# Fitting a minibinder to a mixed helix and loop surface

How does a small helical protein grip a surface that is partly greasy and partly charged? This site sets helices rich in lysine, glutamate and arginine beside loops bearing aromatic and aliphatic side chains. A binder must cover the nonpolar patches without leaving buried charges unpaired.

The target is a dsRNA-binding domain-like protein from Cyberlindnera, possibly a single domain of it: MEGGGGGEDQGPWNTTLFPDVEQLELLLEGDWCDRPASTWAIKKSGTLQAKVEAFTREHAHRRPKFVSRVEVPFNKLISFANESFGHDGWSTEVVDIKVLRAQSTGDGDCERHSLAVETTVRVTLKDGTHHSGTGLGVSENLPQKSMAFSKAKKEAITDGIKNCIRGFGELVLAHEEKLRKGYYTEGGLFD

The starting design is a 65-residue minibinder: MEYERLLGMSFEEQAEFIIKEKKEYGDEDAIIILRYLYYYFINNETDPEKVEKYIQELYERVKEQ

Co-folded model of the target and the binder:
Amino acid sequence: MEGGGGGEDQGPWNTTLFPDVEQLELLLEGDWCDRPASTWAIKKSGTLQAKVEAFTREHAHRRPKFVSRVEVPFNKLISFANESFGHDGWSTEVVDIKVLRAQSTGDGDCERHSLAVETTVRVTLKDGTHHSGTGLGVSENLPQKSMAFSKAKKEAITDGIKNCIRGFGELVLAHEEKLRKGYYTEGGLFD
Amino acid sequence: MEYERLLGMSFEEQAEFIIKEKKEYGDEDAIIILRYLYYYFINNETDPEKVEKYIQELYERVKEQ
Repeated sequence: MEGGGGGEDQGPWNTTLFPDVEQLELLLEGDWCDRPASTWAIKKSGTLQAKVEAFTREHAHRRPKFVSRVEVPFNKLISFANESFGHDGWSTEVVDIKVLRAQSTGDGDCERHSLAVETTVRVTLKDGTHHSGTGLGVSENLPQKSMAFSKAKKEAITDGIKNCIRGFGELVLAHEEKLRKGYYTEGGLFD
Repeated sequence: MEYERLLGMSFEEQAEFIIKEKKEYGDEDAIIILRYLYYYFINNETDPEKVEKYIQELYERVKEQ
């Protein structure tokens, strides 16, 4: 029933709500790593994304005027990853660290240091599926350069892990959306 | 979490919850809830076709409202 009658319903209510997991696996093959994503990895990444969405939606209802997106706390995101992949089902690795900016101001005992650090973090699932993400950390006006670097690095690593974990779920959603829109020719109003 | 209680509900109770959320917050909220149920069940069921049928039936029930 492509294009139906006068009440065409082509938004999120297309005939196939969620793609077959096996079909999604084929579509994701080149996006995640240098190997095909397993059915296990797709199911677990989808579970992770669903948990993030449930948390975000629940808290957005309490703050309707806030920004377009509610931030998931780092500790909660780690909990979601542990629940979805299993405690032994995923691991993290910092694969690169770059200083993007370094500034020092003042003289002698008044010298202050500011740094911006970028990390690249890889998350690997137990089936070998992996995804990399970048993180940013900044430090401002600290009295020791080593202190400024350590703070910025810690923030960059944390941010990188967050972005990497969310990347698995966002990738699954992006492919679900592309598949759903493949049956979509014209938007309709939901009655 | 509210969604965890949803997992223990019957088909009819889940449908009513999703219809209520759809009417209050819109279609995208209903899809988020359906995705939550789908991925939870697909990880806990040995027959994925059974899960897909269950979720499709929920979707059809919700869509009609």

Every structure and every effect on binding here is computed, not measured. Each mutant is compared with the working design, the best one up to that point, and all changes are made in the binder.

## 1. Y36→V

Binder Y36, in helix 3, lies against target A50, K51 and A54. Is a valine mutant predicted to retain less affinity than the working design?

Yes, it retains less, and no reliable pose emerges. Small alanines leave room for a broad ring, and valine is probably too short to cover them.

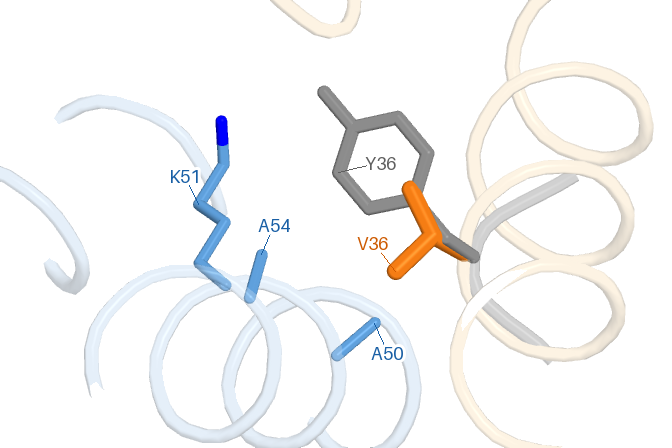
Y36→V beside target A50, K51 and A54, with the old side chain gray, the new one orange and target residues blue. These views use one predicted model apiece and draw its polar contacts as dashes; the description keeps to bonds found in a majority of the models.

## 2. Y36→E

Does replacing the same ring with glutamate make the modelled association less stable?

Yes, much less stable, again without a trustworthy pose. Target K51 might seem a partner for an acid, but the patch is largely nonpolar and target E53 is close. Both replacements suggest that the ring's broad surface matters.

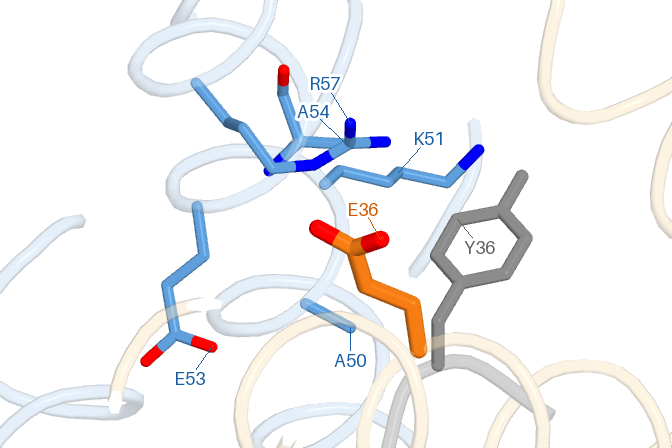
Y36→E with target A50, K51, E53, A54 and R57.

## 3. E21→L

Binder E21, in helix 2, only grazes target H61. Do the predictions make a leucine mutant worth pursuing?

No, it is expected to bind far worse, and its placement is uncertain. So faint a contact does not explain the loss, though the acid may suit the neighborhood of target R57.

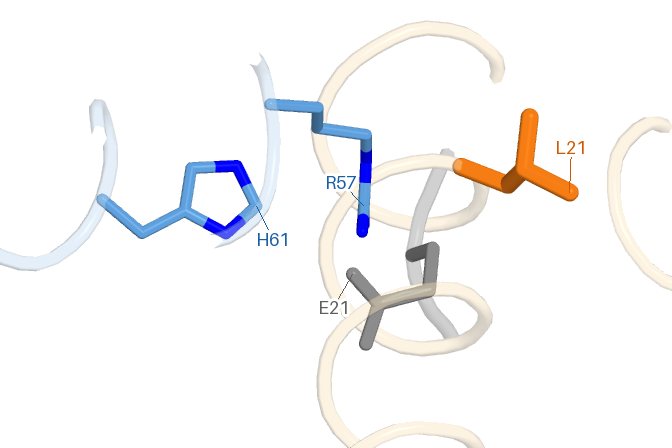
E21→L near target R57 and H61, with the mutant laid onto the earlier design's pose.

## 4. M1→K + Y36→E + I55→V

Binder M1 brushes target A54, F55, E58 and F80. Y36 covers the target's alanine patch, and I55, in helix 4, meets target F18. How does this combination change predicted affinity?

It probably lowers it, and no dependable pose is found. Y36→E is harmful alone and could account for the decline. The drop is smaller here, but neither companion change can be singled out as the reason.

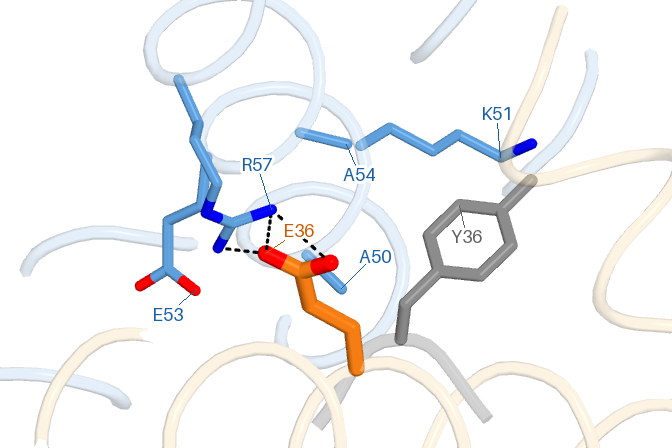
Y36→E in the combined mutant, with target A50, K51, E53, A54 and R57.

## 5. D27→M

Binder D27, in helix 3, hydrogen bonds to target W13 and rests against both W13 and F190. Assuming the methionine mutant were built, would we expect it to beat the working design?

Probably not; it would fall short. M27 finds no lasting partner and the binder moves. Its Y38 reaches target L179, but Y38 and I55 leave target F18, and Y59 leaves target L17. Losing the aspartate's hydrogen bond may loosen the hold on this loop.

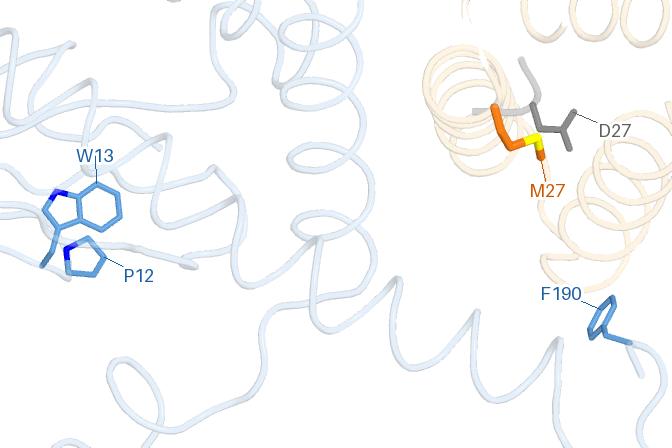
D27→M with target P12, W13 and F190.

## 6. E52→Y

Binder E52, in helix 4, makes no consistent contact with the target. Does a tyrosine mutant retain less predicted affinity?

No, it holds more, and it becomes the working design. Y52 settles against target T16 and D20, while binder Y38 gains a hydrogen bond to the backbone of target P19. The likely benefit is a ring that covers the loop, replacing an acid poorly suited to target D20 and E22.

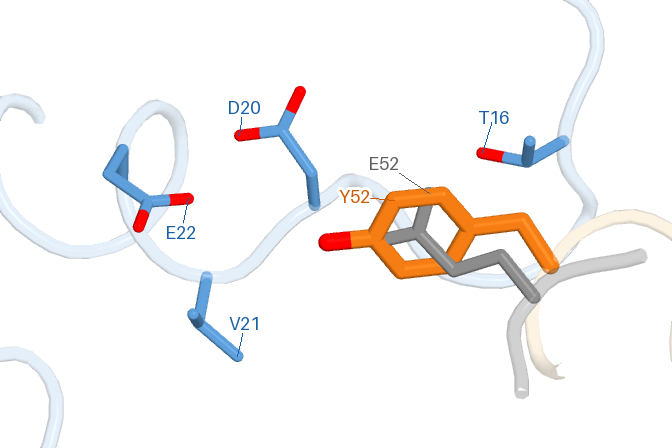
E52→Y with target T16, D20, V21 and E22.

## 7. F11→A

Binder F11, in helix 2, has no regular partner on the target. Does trimming it to alanine make the computed association less stable?

No, association becomes more stable, so the change is kept. A11 also stays clear of the target, but binder Y52 now hydrogen bonds to the backbone of target V21. The effect appears indirect, perhaps through how the binder's helices settle together.

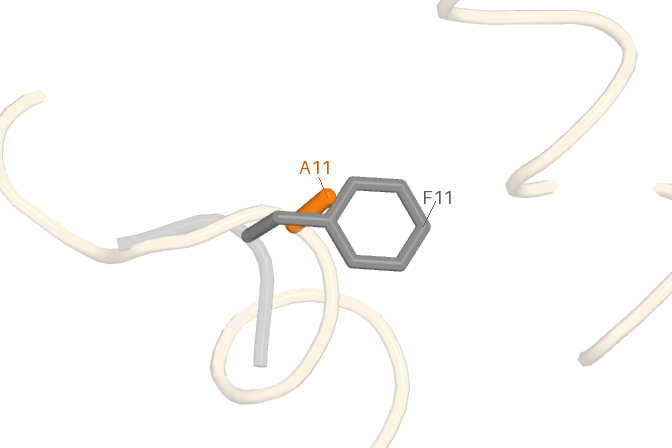
F11→A, with no target residue close enough to be drawn.

## 8. E4→D + M9→L + E49→K

Binder E4 sits in helix 1, M9 in a loop and E49 in helix 4, and none touches the target consistently. Is this mutant worth pursuing for predicted binding?

Yes, it is modelled to bind better, and all three changes are carried forward. K49 forms a salt bridge with target E22, and binder M1 gains contact with target K51, while D4 and L9 make no lasting contact. Reversing a charge beside an acidic loop is a plausible explanation, but it is never tested alone.

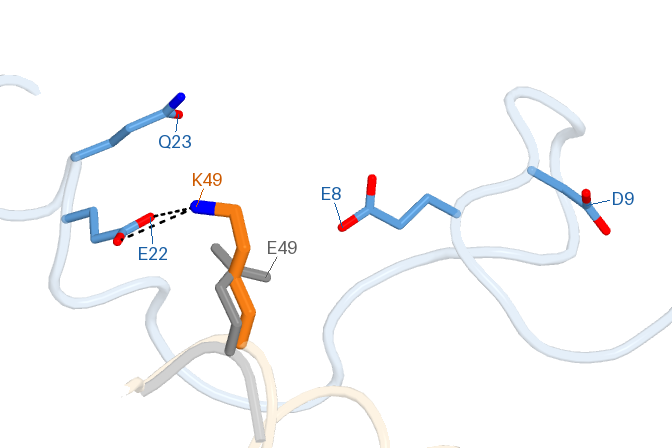
E49→K with target E8, D9, E22 and Q23.

## 9. I42→L

In the working design, binder I42 in helix 3 nestles against target V21 and K43, and its backbone hydrogen bonds to K43. How does leucine change the expected affinity?

It probably lowers it sharply. L42 still touches K43 but loses V21 and the hydrogen bond. The binder shifts, and despite new contacts with target K51 and E176, its K22, D27 and A30 leave target F190. Isoleucine's branching close to the backbone apparently fits where its isomer does not.

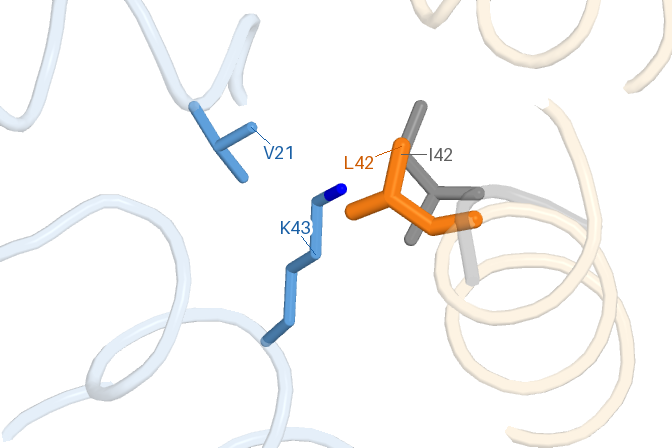
I42→L with target V21 and K43.

## 10. Q56→Y

Binder Q56, in helix 4, just skims target W13, T16 and L17. If the tyrosine mutant were built, should we expect it to outdo the working design?

Probably not; it would fall far short. Y56 gains no stable contact. Binder K22 and D27 turn to target W13, and together with A30 they lose target F190. The larger ring may disturb how the target's loops lie against the binder.

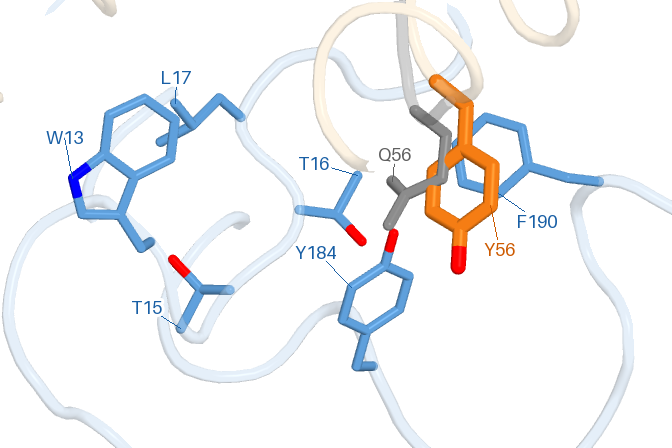
Q56→Y with target W13, T15, T16, L17, Y184 and F190.

## 11. I32→V + I42→L + Q56→Y

Binder I32, in helix 3, leans on target E53 and R57. I42 touches target V21 and K43, and Q56 borders the W13 loop. Does this mutant retain less predicted affinity?

Yes, far less. V32 keeps its partners and adds target A54, Y56 reaches target F18, and L42 again misses V21. The pose shifts, and binder K22, D27 and A30 lose F190. I42→L and Q56→Y are each damaging alone, so little can be concluded about the valine.

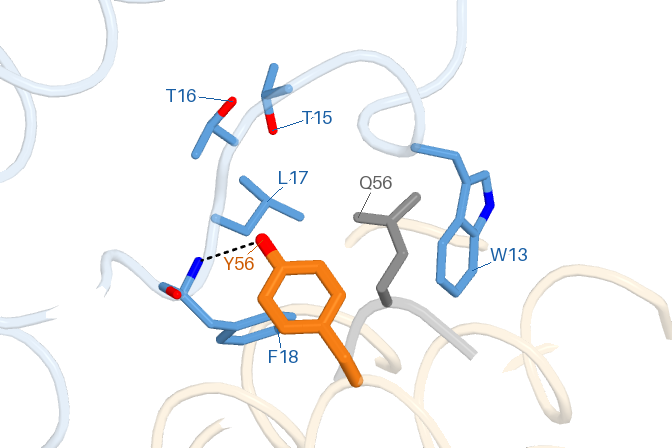
Q56→Y in the combined mutant, with target W13, T15, T16, L17 and F18.

## 12. P48→D

Binder P48, in helix 4, sits against target V21 and E22. Does aspartate make the modelled association less stable?

Yes, by a wide margin. D48 forms a salt bridge with target K43, but the binder moves, giving up the proline's contacts and those of K22, D27 and A30 with target F190. A compact, uncharged ring probably suits a valine and a glutamate better than another acid does.

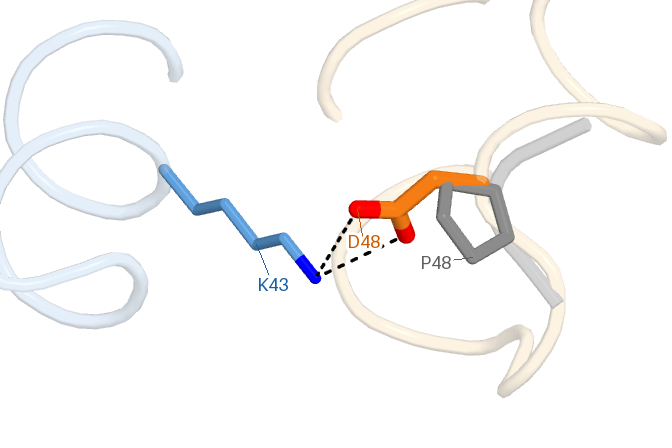
P48→D with target K43, the old binder laid onto the new pose.

## 13. Y52→L

Binder Y52 now lies on target D20 and hydrogen bonds to both D20 and the backbone of V21. Judging by prediction, is leucine worth pursuing?

No, it binds far worse in the model. L52 touches V21 but its side chain cannot hydrogen bond, and the shifted binder loses the same contacts with target F190. Since tyrosine outperforms both glutamate and leucine, the position seems to need a ring with a polar tip.

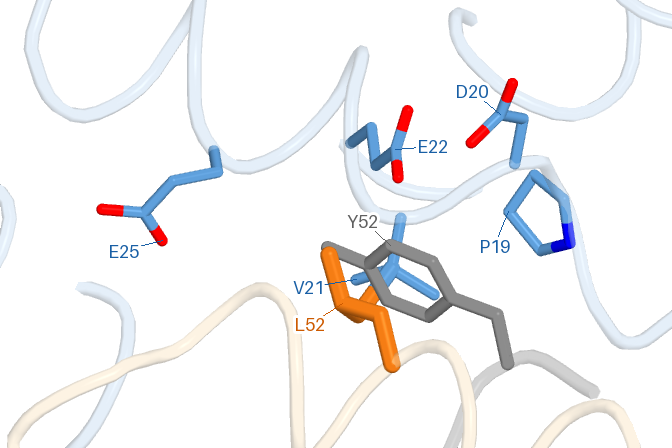
Y52→L with target P19, D20, V21, E22 and E25.

## 14. I32→V + E45→S + P48→D

Binder I32 meets target E53 and R57, the loop residue E45 has no steady partner, and P48 meets target V21 and E22. What do these changes do to computed affinity?

They probably lower it greatly. V32 keeps its contacts, S45 makes none that last, and D48 again pairs with target K43 as the binder shifts at the expense of F190 contacts. P48→D alone does much the same, making it the likeliest cause.

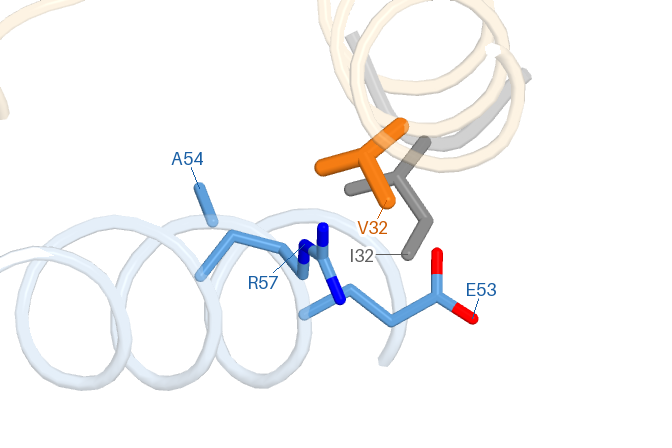
I32→V in the combined mutant, with target E53, A54 and R57.

## 15. Y59→R

Binder Y59, in helix 4, fits against target L17, L189 and F190 and hydrogen bonds to the backbone of L189. Assuming the arginine mutant were built, would its predicted binding beat the working design's?

Probably not; it would trail badly. R59 instead touches target W13 and F18 and hydrogen bonds to the W13 backbone. Binder K22 and D27 also trade F190 for W13. A flexible, charged chain is likely a poor substitute for a ring within this nonpolar cluster.

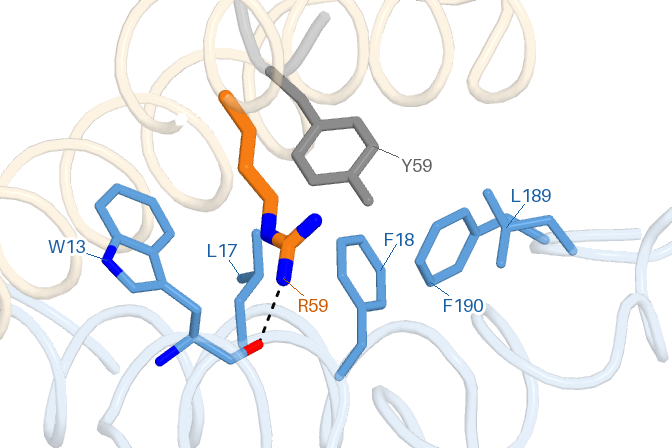
Y59→R with target W13, L17, F18, L189 and F190.

## What does this target want?

The best design is mutant 8, carrying E4→D + M9→L + F11→A + E49→K + E52→Y. It is predicted to bind far better than the start, with a confidently modelled interface.

Its sequence is: MEYDRLLGLSAEEQAEFIIKEKKEYGDEDAIIILRYLYYYFINNETDPKKVYKYIQELYERVKEQ

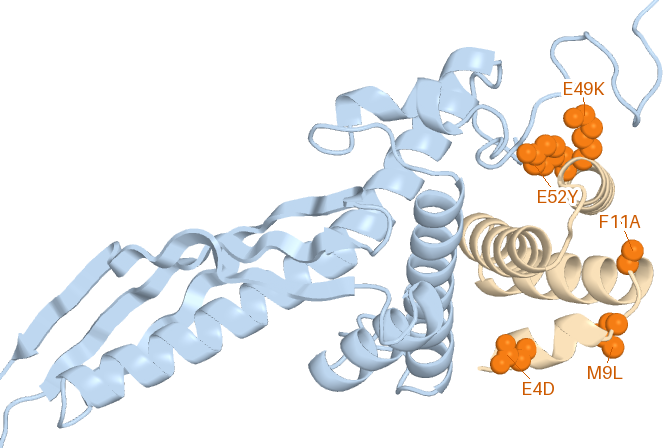
The final complex, with the target pale blue, the binder pale orange and side chains that differ from the start as orange spheres.

Against the target's helices, the predictions favor a broad ring at binder position 36, covering target A50 and A54. Binder Y39 adds packing, while D29 pairs with target R57 and R35 with target E53 and E176, although these three are never varied.

Along the target's loops, they favor binder I42 and P48 against V21, a tyrosine at 52 to hydrogen bond with D20 and V21, and possibly a lysine at 49 opposite E22. Binder L34, Y38 and I55 cover target F18, while Y59 joins K22, D27 and A30 around target F190.

The predictions disfavor charges at binder positions 36, 48 and 59, a bulky ring at 56, leucine at 42 or 52, and greasy replacements for E21 or D27. They also warn against judging a change by its new contacts alone: a fresh salt bridge or hydrogen bond repeatedly accompanies weaker computed binding when the packing around target F190 is lost.